# Side-chain choices in a minibinder against an aromatic ring-opening dioxygenase

The target was an aromatic ring-opening dioxygenase from Pseudomonadota.

Target sequence: MSGAPYHAHIYYADRERAAAAALRETFIALAEGGKDAPVLFVGRMMDRGVGPHPIPQYEIHFRERSVEEVVARIEASGLRALVHPLTDDDLADHTRLARWIGEPVQLDESTLDPPGRNQGVERFGKTDF

Starting binder: QYFRDRREFLRELRRLFREFYREHGPDPYGFLRYLQEDREDVYEAAGTSDRLMRLYRRFRREAEAQ

Structure prediction before any mutation:
Amino acid sequence: MSGAPYHAHIYYADRERAAAAALRETFIALAEGGKDAPVLFVGRMMDRGVGPHPIPQYEIHFRERSVEEVVARIEASGLRALVHPLTDDDLADHTRLARWIGEPVQLDESTLDPPGRNQGVERFGKTDF
Amino acid sequence: QYFRDRREFLRELRRLFREFYREHGPDPYGFLRYLQEDREDVYEAAGTSDRLMRLYRRFRREAEAQ
Repeated sequence: MSGAPYHAHIYYADRERAAAAALRETFIALAEGGKDAPVLFVGRMMDRGVGPHPIPQYEIHFRERSVEEVVARIEASGLRALVHPLTDDDLADHTRLARWIGEPVQLDESTLDPPGRNQGVERFGKTDF
Repeated sequence: QYFRDRREFLRELRRLFREFYREHGPDPYGFLRYLQEDREDVYEAAGTSDRLMRLYRRFRREAEAQ
């Protein structure tokens, strides 16, 4: 199977930042190993809300075959997380297809694009480009 | 750094995409790492990696349609 692409978003409060950073280092280690690595990309710690995420988080990218390993590591950390596939339906990815670890975060769904659309960058907020 | 509007952001992102693609070929995660490490302003302006990956796919289709 070609394994569906997946993202996880690991959330942290200010007091949890050190724990989040430590977990992030373990994912960075998992990303070392080329195309067969369990993790494909580890994002920056974003200490503010970005996109649909209203609180601090960082993301990791992986394939479906790594979902259970990623989930197990996040569960062991005690941090809240969103795990979702990456389809052409951004809203579905973050709602009906989403898997939550810990208490779900209320996402800003207004930032999510409809299927088959790339409706501009939310930060710019302009439709007159 | 920041961008004043969507047109400016998309122009710069497309320019970076074409330069990277010419040098490295198709490598979306390489491009994300490049932005994250060398063009943090562009990476942050995109807001999410989901949006960057969608734009990457669009720019790639445009480049290959020629």

Every structure and outcome described here came from computational prediction, with no affinity measured.

## Helices 3 and 4 and the loop between them

Round 1 made the substitution E40P in binder helix 3 and came out ahead in the prediction. The glutamate had formed a salt bridge with target R44, whereas proline simply rested against that arginine, and the binder shifted its pose. Proline's rigidity may have suited this spot near the start of the helix. The design became the template, the running best on which further substitutions were made.

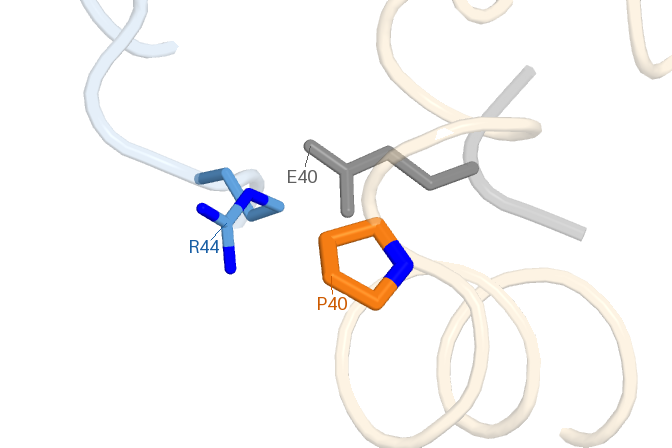
E40P beside target R44, with the old side chain gray, the new one orange and the target blue. Each close-up shows one of several predicted models, with close polar atoms joined by dashes; the text follows the consensus of the predictions, so the two can differ.

Round 2 combined M53A and R54K in helix 4, and the pair also came out ahead. Alanine kept methionine's contact with target F129, while lysine formed a salt bridge with target D113, which arginine had only grazed. Binder P28 and L32 also gained contacts with target D128 and F129, respectively. Reduced bulk and better charge pairing could each have helped, and both substitutions entered the template.

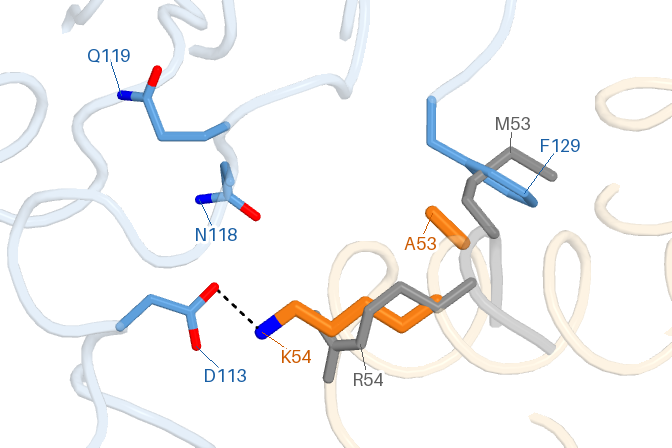
M53A and R54K with target D113, N118, Q119 and F129.

In round 3, T48R in the loop before helix 4 finished level with the template and was not kept. Threonine had leaned on target V50; arginine instead reached target P52 and paired with D90. Binder E44 and S49 lost backbone hydrogen bonds to the target, perhaps cancelling the value of the new salt bridge.

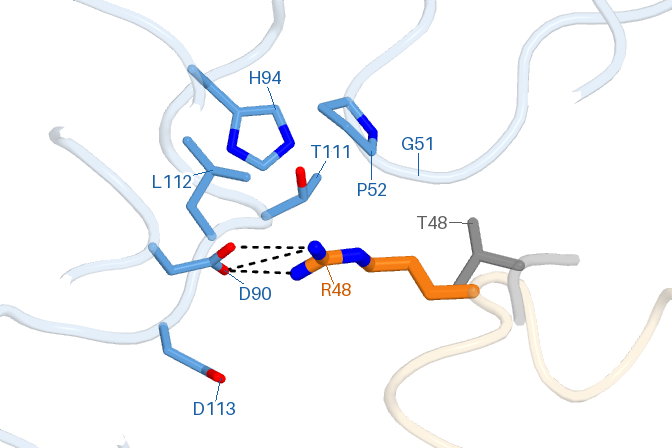
T48R with nearby target residues, including P52 and D90.

Round 4 tried S49Y in helix 4, which fell far behind. Serine had hydrogen-bonded to E59 and H61 on a target strand, with a backbone hydrogen bond to E59 as well. Tyrosine lay against target H7, E59 and H61 but made none of those bonds, suggesting that a large ring could not replace a close polar fit.

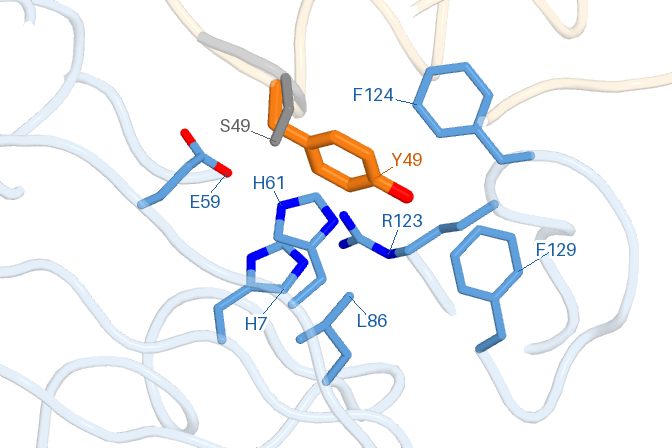
S49Y among target residues including H7, E59 and H61.

With T48L in round 5, the prediction was essentially unchanged, and the template stayed. Leucine preserved the loop's contact with target V50 and added target H53. As with arginine, a longer reach from this position brought no evident benefit.

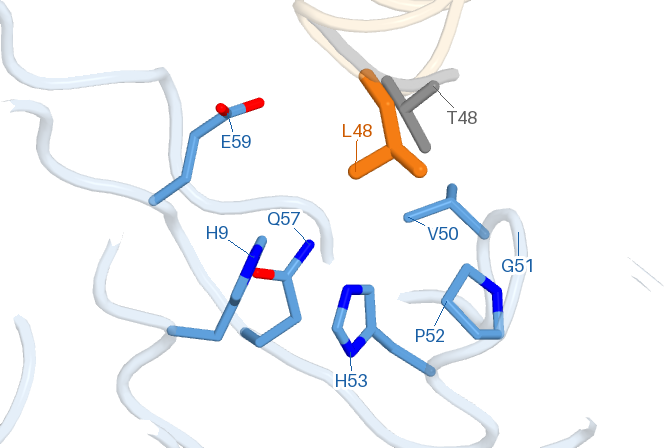
T48L with target V50, H53 and their neighbours.

P40Y, in round 6, came out far behind. Tyrosine touched target R44 as proline had, but farther along helix 3, binder E44 switched its salt bridge from target R44 to R48, and binder Y43 left target F41. Since both glutamate and tyrosine trailed proline, this position may have mattered mainly for how it seated the helix.

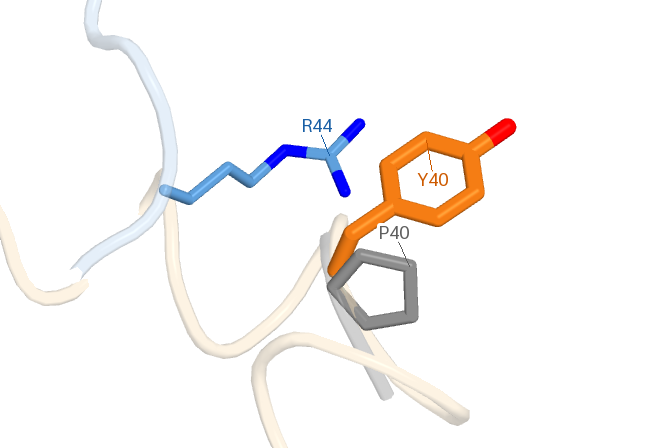
P40Y next to target R44.

## The target's aromatic surface and the R44 loop

Round 7 paired P28T in helix 2 with L52F in helix 4 and came out behind. Both original residues had touched target F129, and both replacements met target F124 instead, with threonine retaining target D128. Binder E44 also fitted less closely against target R44. Leaving F129 may have been costly, but neither substitution was tested alone.

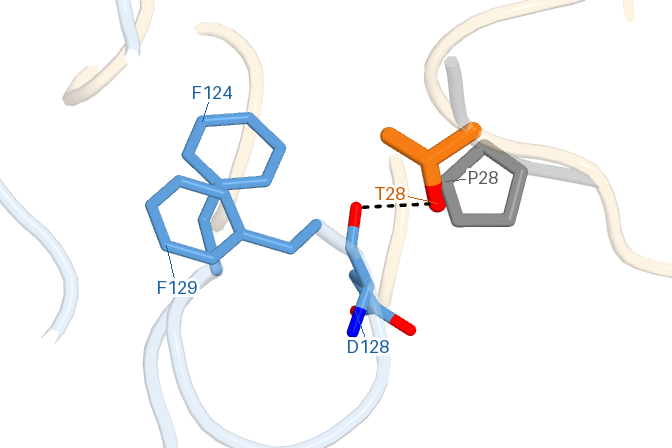
P28T with target F124, D128 and F129.

In round 8, E44D in helix 3 and the reversion A53M in helix 4 together landed behind the template. Aspartate lay less closely against target R44 but preserved the salt bridge to it, the contact with target M46 and the backbone hydrogen bond to target R48. Methionine found no steady partner where alanine had touched target F129. This round alone could not separate the two effects.

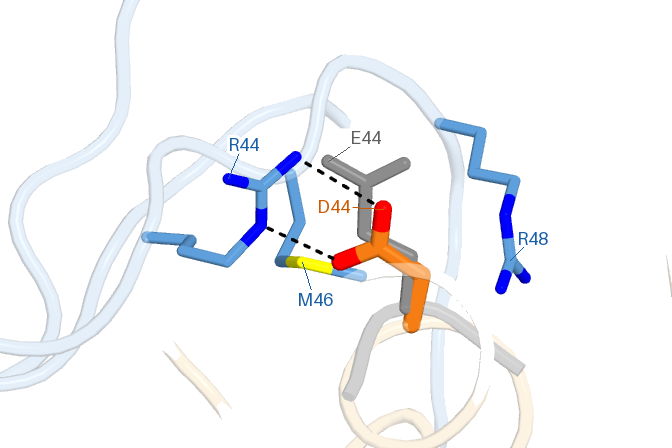
E44D with target R44, M46 and R48.

Round 9 made the single substitution E44Q, and the prediction put it behind. Glutamine still met target M46 and kept the backbone bond to target R48, but lost both the salt bridge and the close fit with target R44. Because glutamine is nearly glutamate's size but neutral, the result pointed to a need for negative charge here.

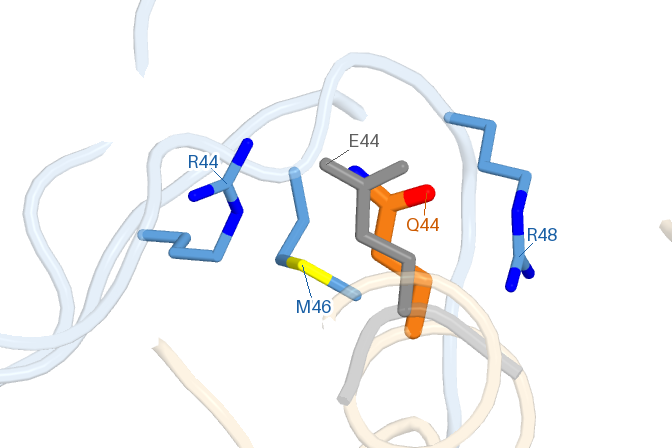
E44Q with target R44, M46 and R48.

P28V and Y29R, neighbours in helix 2, came out behind in round 10. Tyrosine had nestled among target L40, F41, H61, D128 and F129 and hydrogen-bonded to H61. Arginine retained only L40 and bonded to the backbone of target T127. Valine lost proline's contact with target F129, and binder L32 withdrew from it too. Removing a ring from these largely aromatic surroundings was a plausible cause, though valine may have contributed.

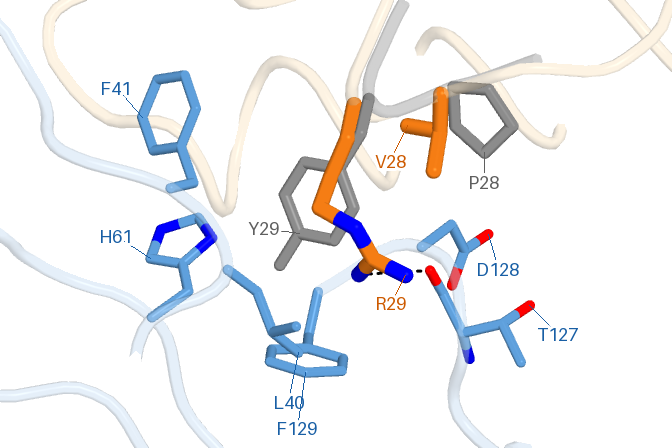
P28V and Y29R with target L40, F41, H61, T127, D128 and F129.

Round 11 placed L52R and R57K in helix 4 and likewise trailed the template. Binder R52 traded leucine's contact with target F129 for a salt bridge to target E59. Binder K57 touched target E122 and bonded to the backbone of G120, where arginine had merely brushed target V121 and K126. Meanwhile, binder E44 and S49 lost their backbone hydrogen bonds, so the new polar contacts may have displaced more useful ones.

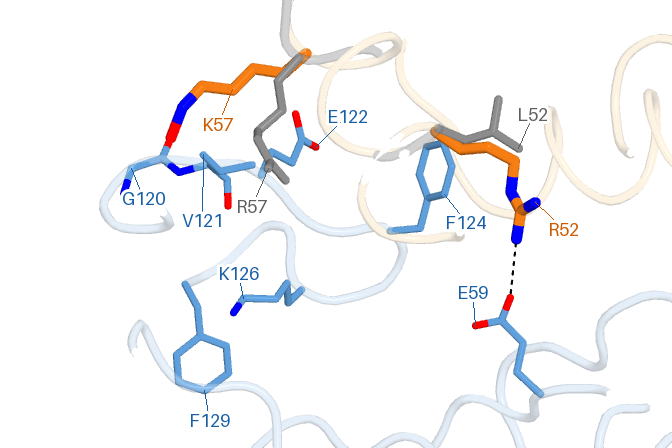
L52R and R57K with target residues including E59, G120, E122 and F129.

In round 12, Y29W in helix 2 and G47V in the loop came out behind together. Tryptophan reached target R63 and T127 but gave up target F41 and the hydrogen bond to H61. Valine, like glycine, scarcely met the target, yet binder P40, Y43 and E44 all loosened against target R44. Either the larger ring or the stiffer loop could have disturbed the fit.

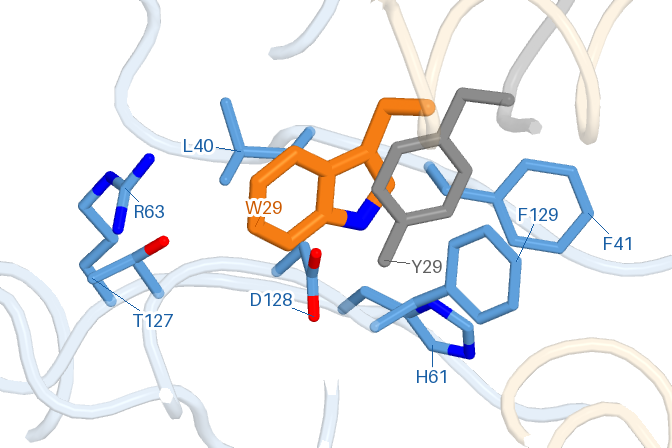
Y29W with target residues including F41, H61, R63 and T127.

Round 13 joined R33I in helix 2 to S49N in helix 4 and ended far behind. Isoleucine kept arginine's contact with target F41. Asparagine still hydrogen-bonded to target E59 and H61, but the backbone bond to E59 disappeared, and binder Y29, Y43 and E44 each lost some contact. Together with S49Y, this suggested little room beyond serine, although R33I could have shared the blame.

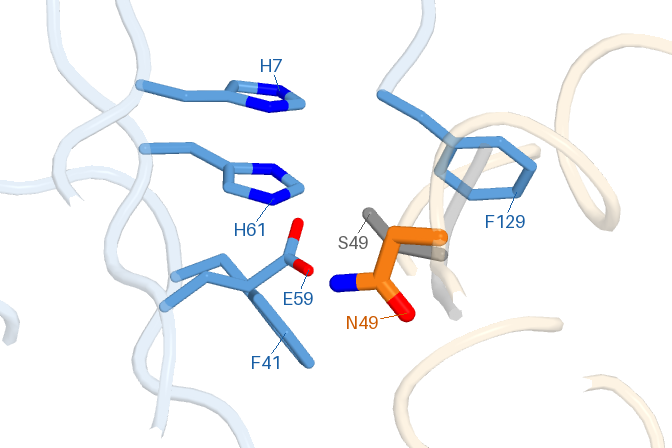
S49N with target H7, F41, E59, H61 and F129.

Round 14 tested E44D alone, and it came out ahead. Aspartate kept the salt bridge with target R44 and the links to target M46 and R48. Binder Y43 gained a hydrogen bond to the backbone of target R44, and binder P28 and A53 now met target F124. The shorter acid may have let the binder settle closer, and the result implicated A53M in the setback of round 8. E44D joined the template, its first change since round 2.

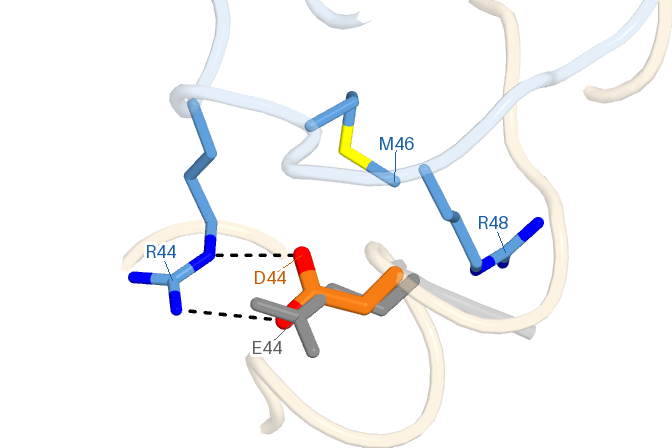
E44D beside target R44, M46 and R48.

## The binder's glycine loop and its flanking helices

G47F, in the loop after helix 3, put round 15 far behind the new template. Phenylalanine only skimmed target V50, gaining nothing over glycine. Around it, binder T48 lost target V50, binder Y43 lost its new hydrogen bond, and binder S49 lost its backbone bond to target E59. Glycine probably allowed a turn or close approach that larger residues could not.

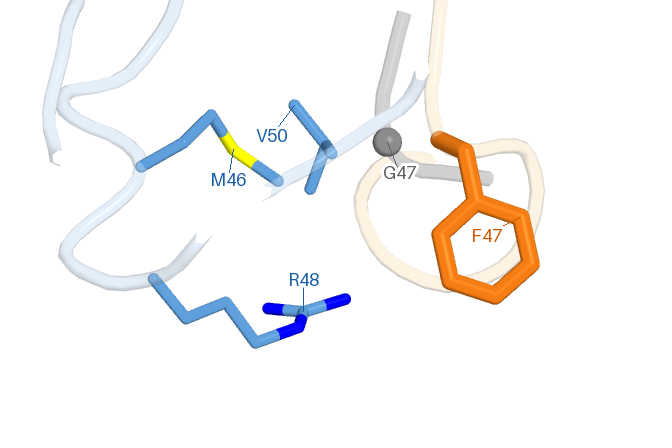
G47F with target M46, R48 and V50.

Round 16 introduced Y43E in helix 3 and came out behind. Tyrosine had spanned target F41 and R44 and bonded to the latter's backbone. Glutamate gave up F41 and that bond for a salt bridge with the arginine, while binder D44 moved its own bridge to target R48. The added acid seemed to take over an existing pairing at the cost of an aromatic contact.

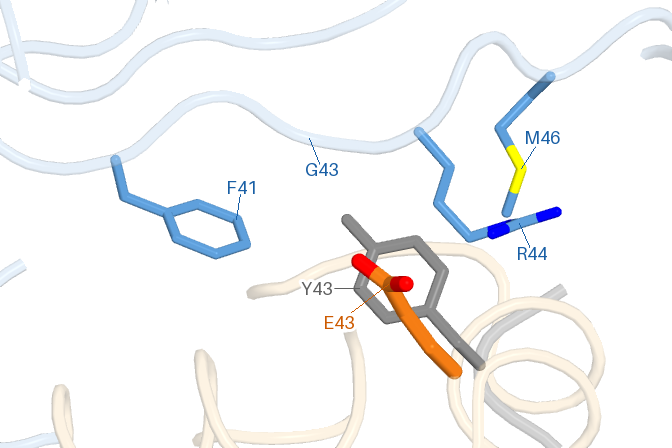
Y43E with target F41, G43, R44 and M46.

In round 17, G47F returned alongside L52T in helix 4, and the design finished far behind. Phenylalanine again made only glancing contacts, and threonine had no lasting partner where leucine had touched target F124. Binder S49 lost its backbone bond to target E59 and its hydrogen bond to target H61. Since G47F alone had also fallen far behind, the cost of L52T remained uncertain.

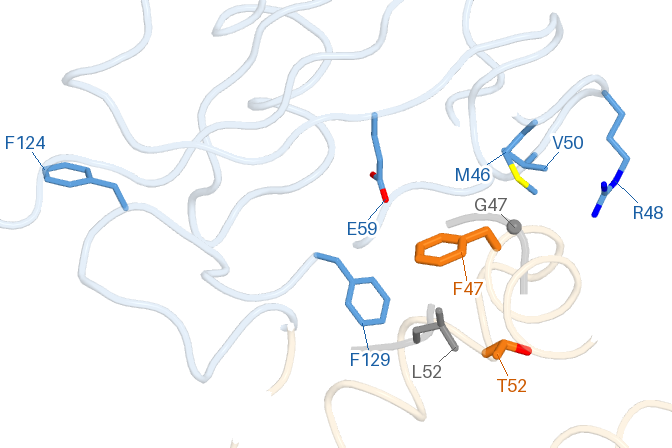
G47F and L52T with target residues including V50, E59 and F124.

Round 18 made A53L in helix 4 and came out far behind. Alanine had fitted against target R123 and F124, whereas leucine kept only F124. Farther away, binder R33 and Y43 lost hydrogen bonds to the target backbone, and binder P40 left target R44. As with methionine, extra bulk here probably changed how the whole binder sat.

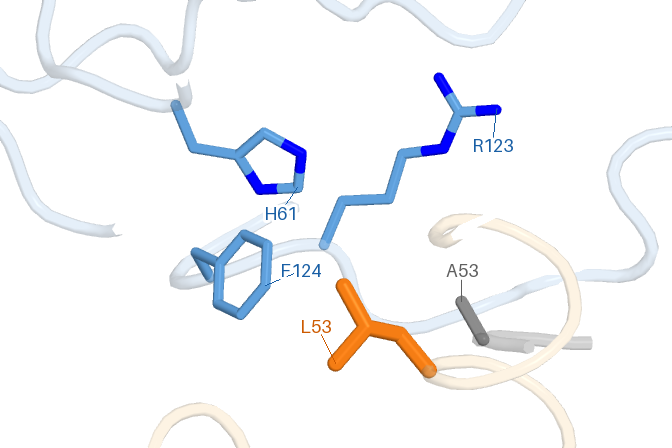
A53L with target H61, R123 and F124.

## The whole interface

The best design was the template from round 14, carrying E40P, E44D, M53A and R54K. It came out far ahead of the starting binder in the prediction, with a confidently modelled interface.

Final binder: QYFRDRREFLRELRRLFREFYREHGPDPYGFLRYLQEDRPDVYDAAGTSDRLAKLYRRFRREAEAQ

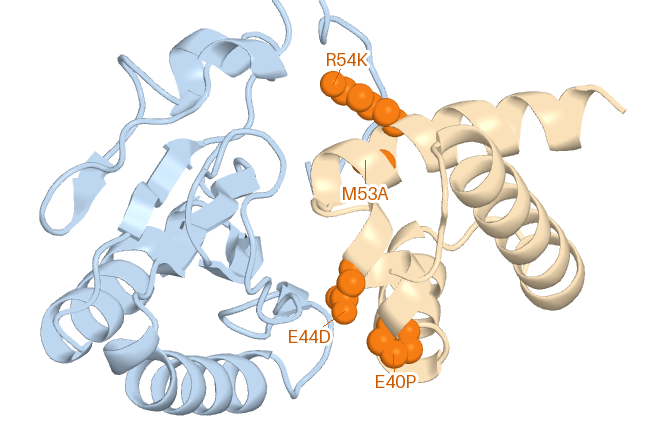
The final complex, with the target pale blue, the binder pale orange and side chains that differ from the start as orange spheres.

Against this target, the predictions favored a binder that covered target F41 with Y29, L32, R33, Q36 and Y43, its two tyrosines supplying hydrogen bonds as well as ring contacts. Facing target R44, they favored proline at binder position 40 and an acid at 44, preferably aspartate. Binder L52 against target F124 and binder K54 beside target D113 belonged to the preferred design, though neither was tested in isolation.

The predictions also favored small binder residues: glycine at 47, serine at 49 to bond with target E59 and H61, and alanine at 53 against target R123 and F124. Binder position 48 tolerated larger side chains without benefit. The changes to avoid were added bulk at 47, 49 or 53, tyrosine at 40, a neutral amide at 44, and new salt bridges that came at the expense of established hydrogen bonds and aromatic contacts.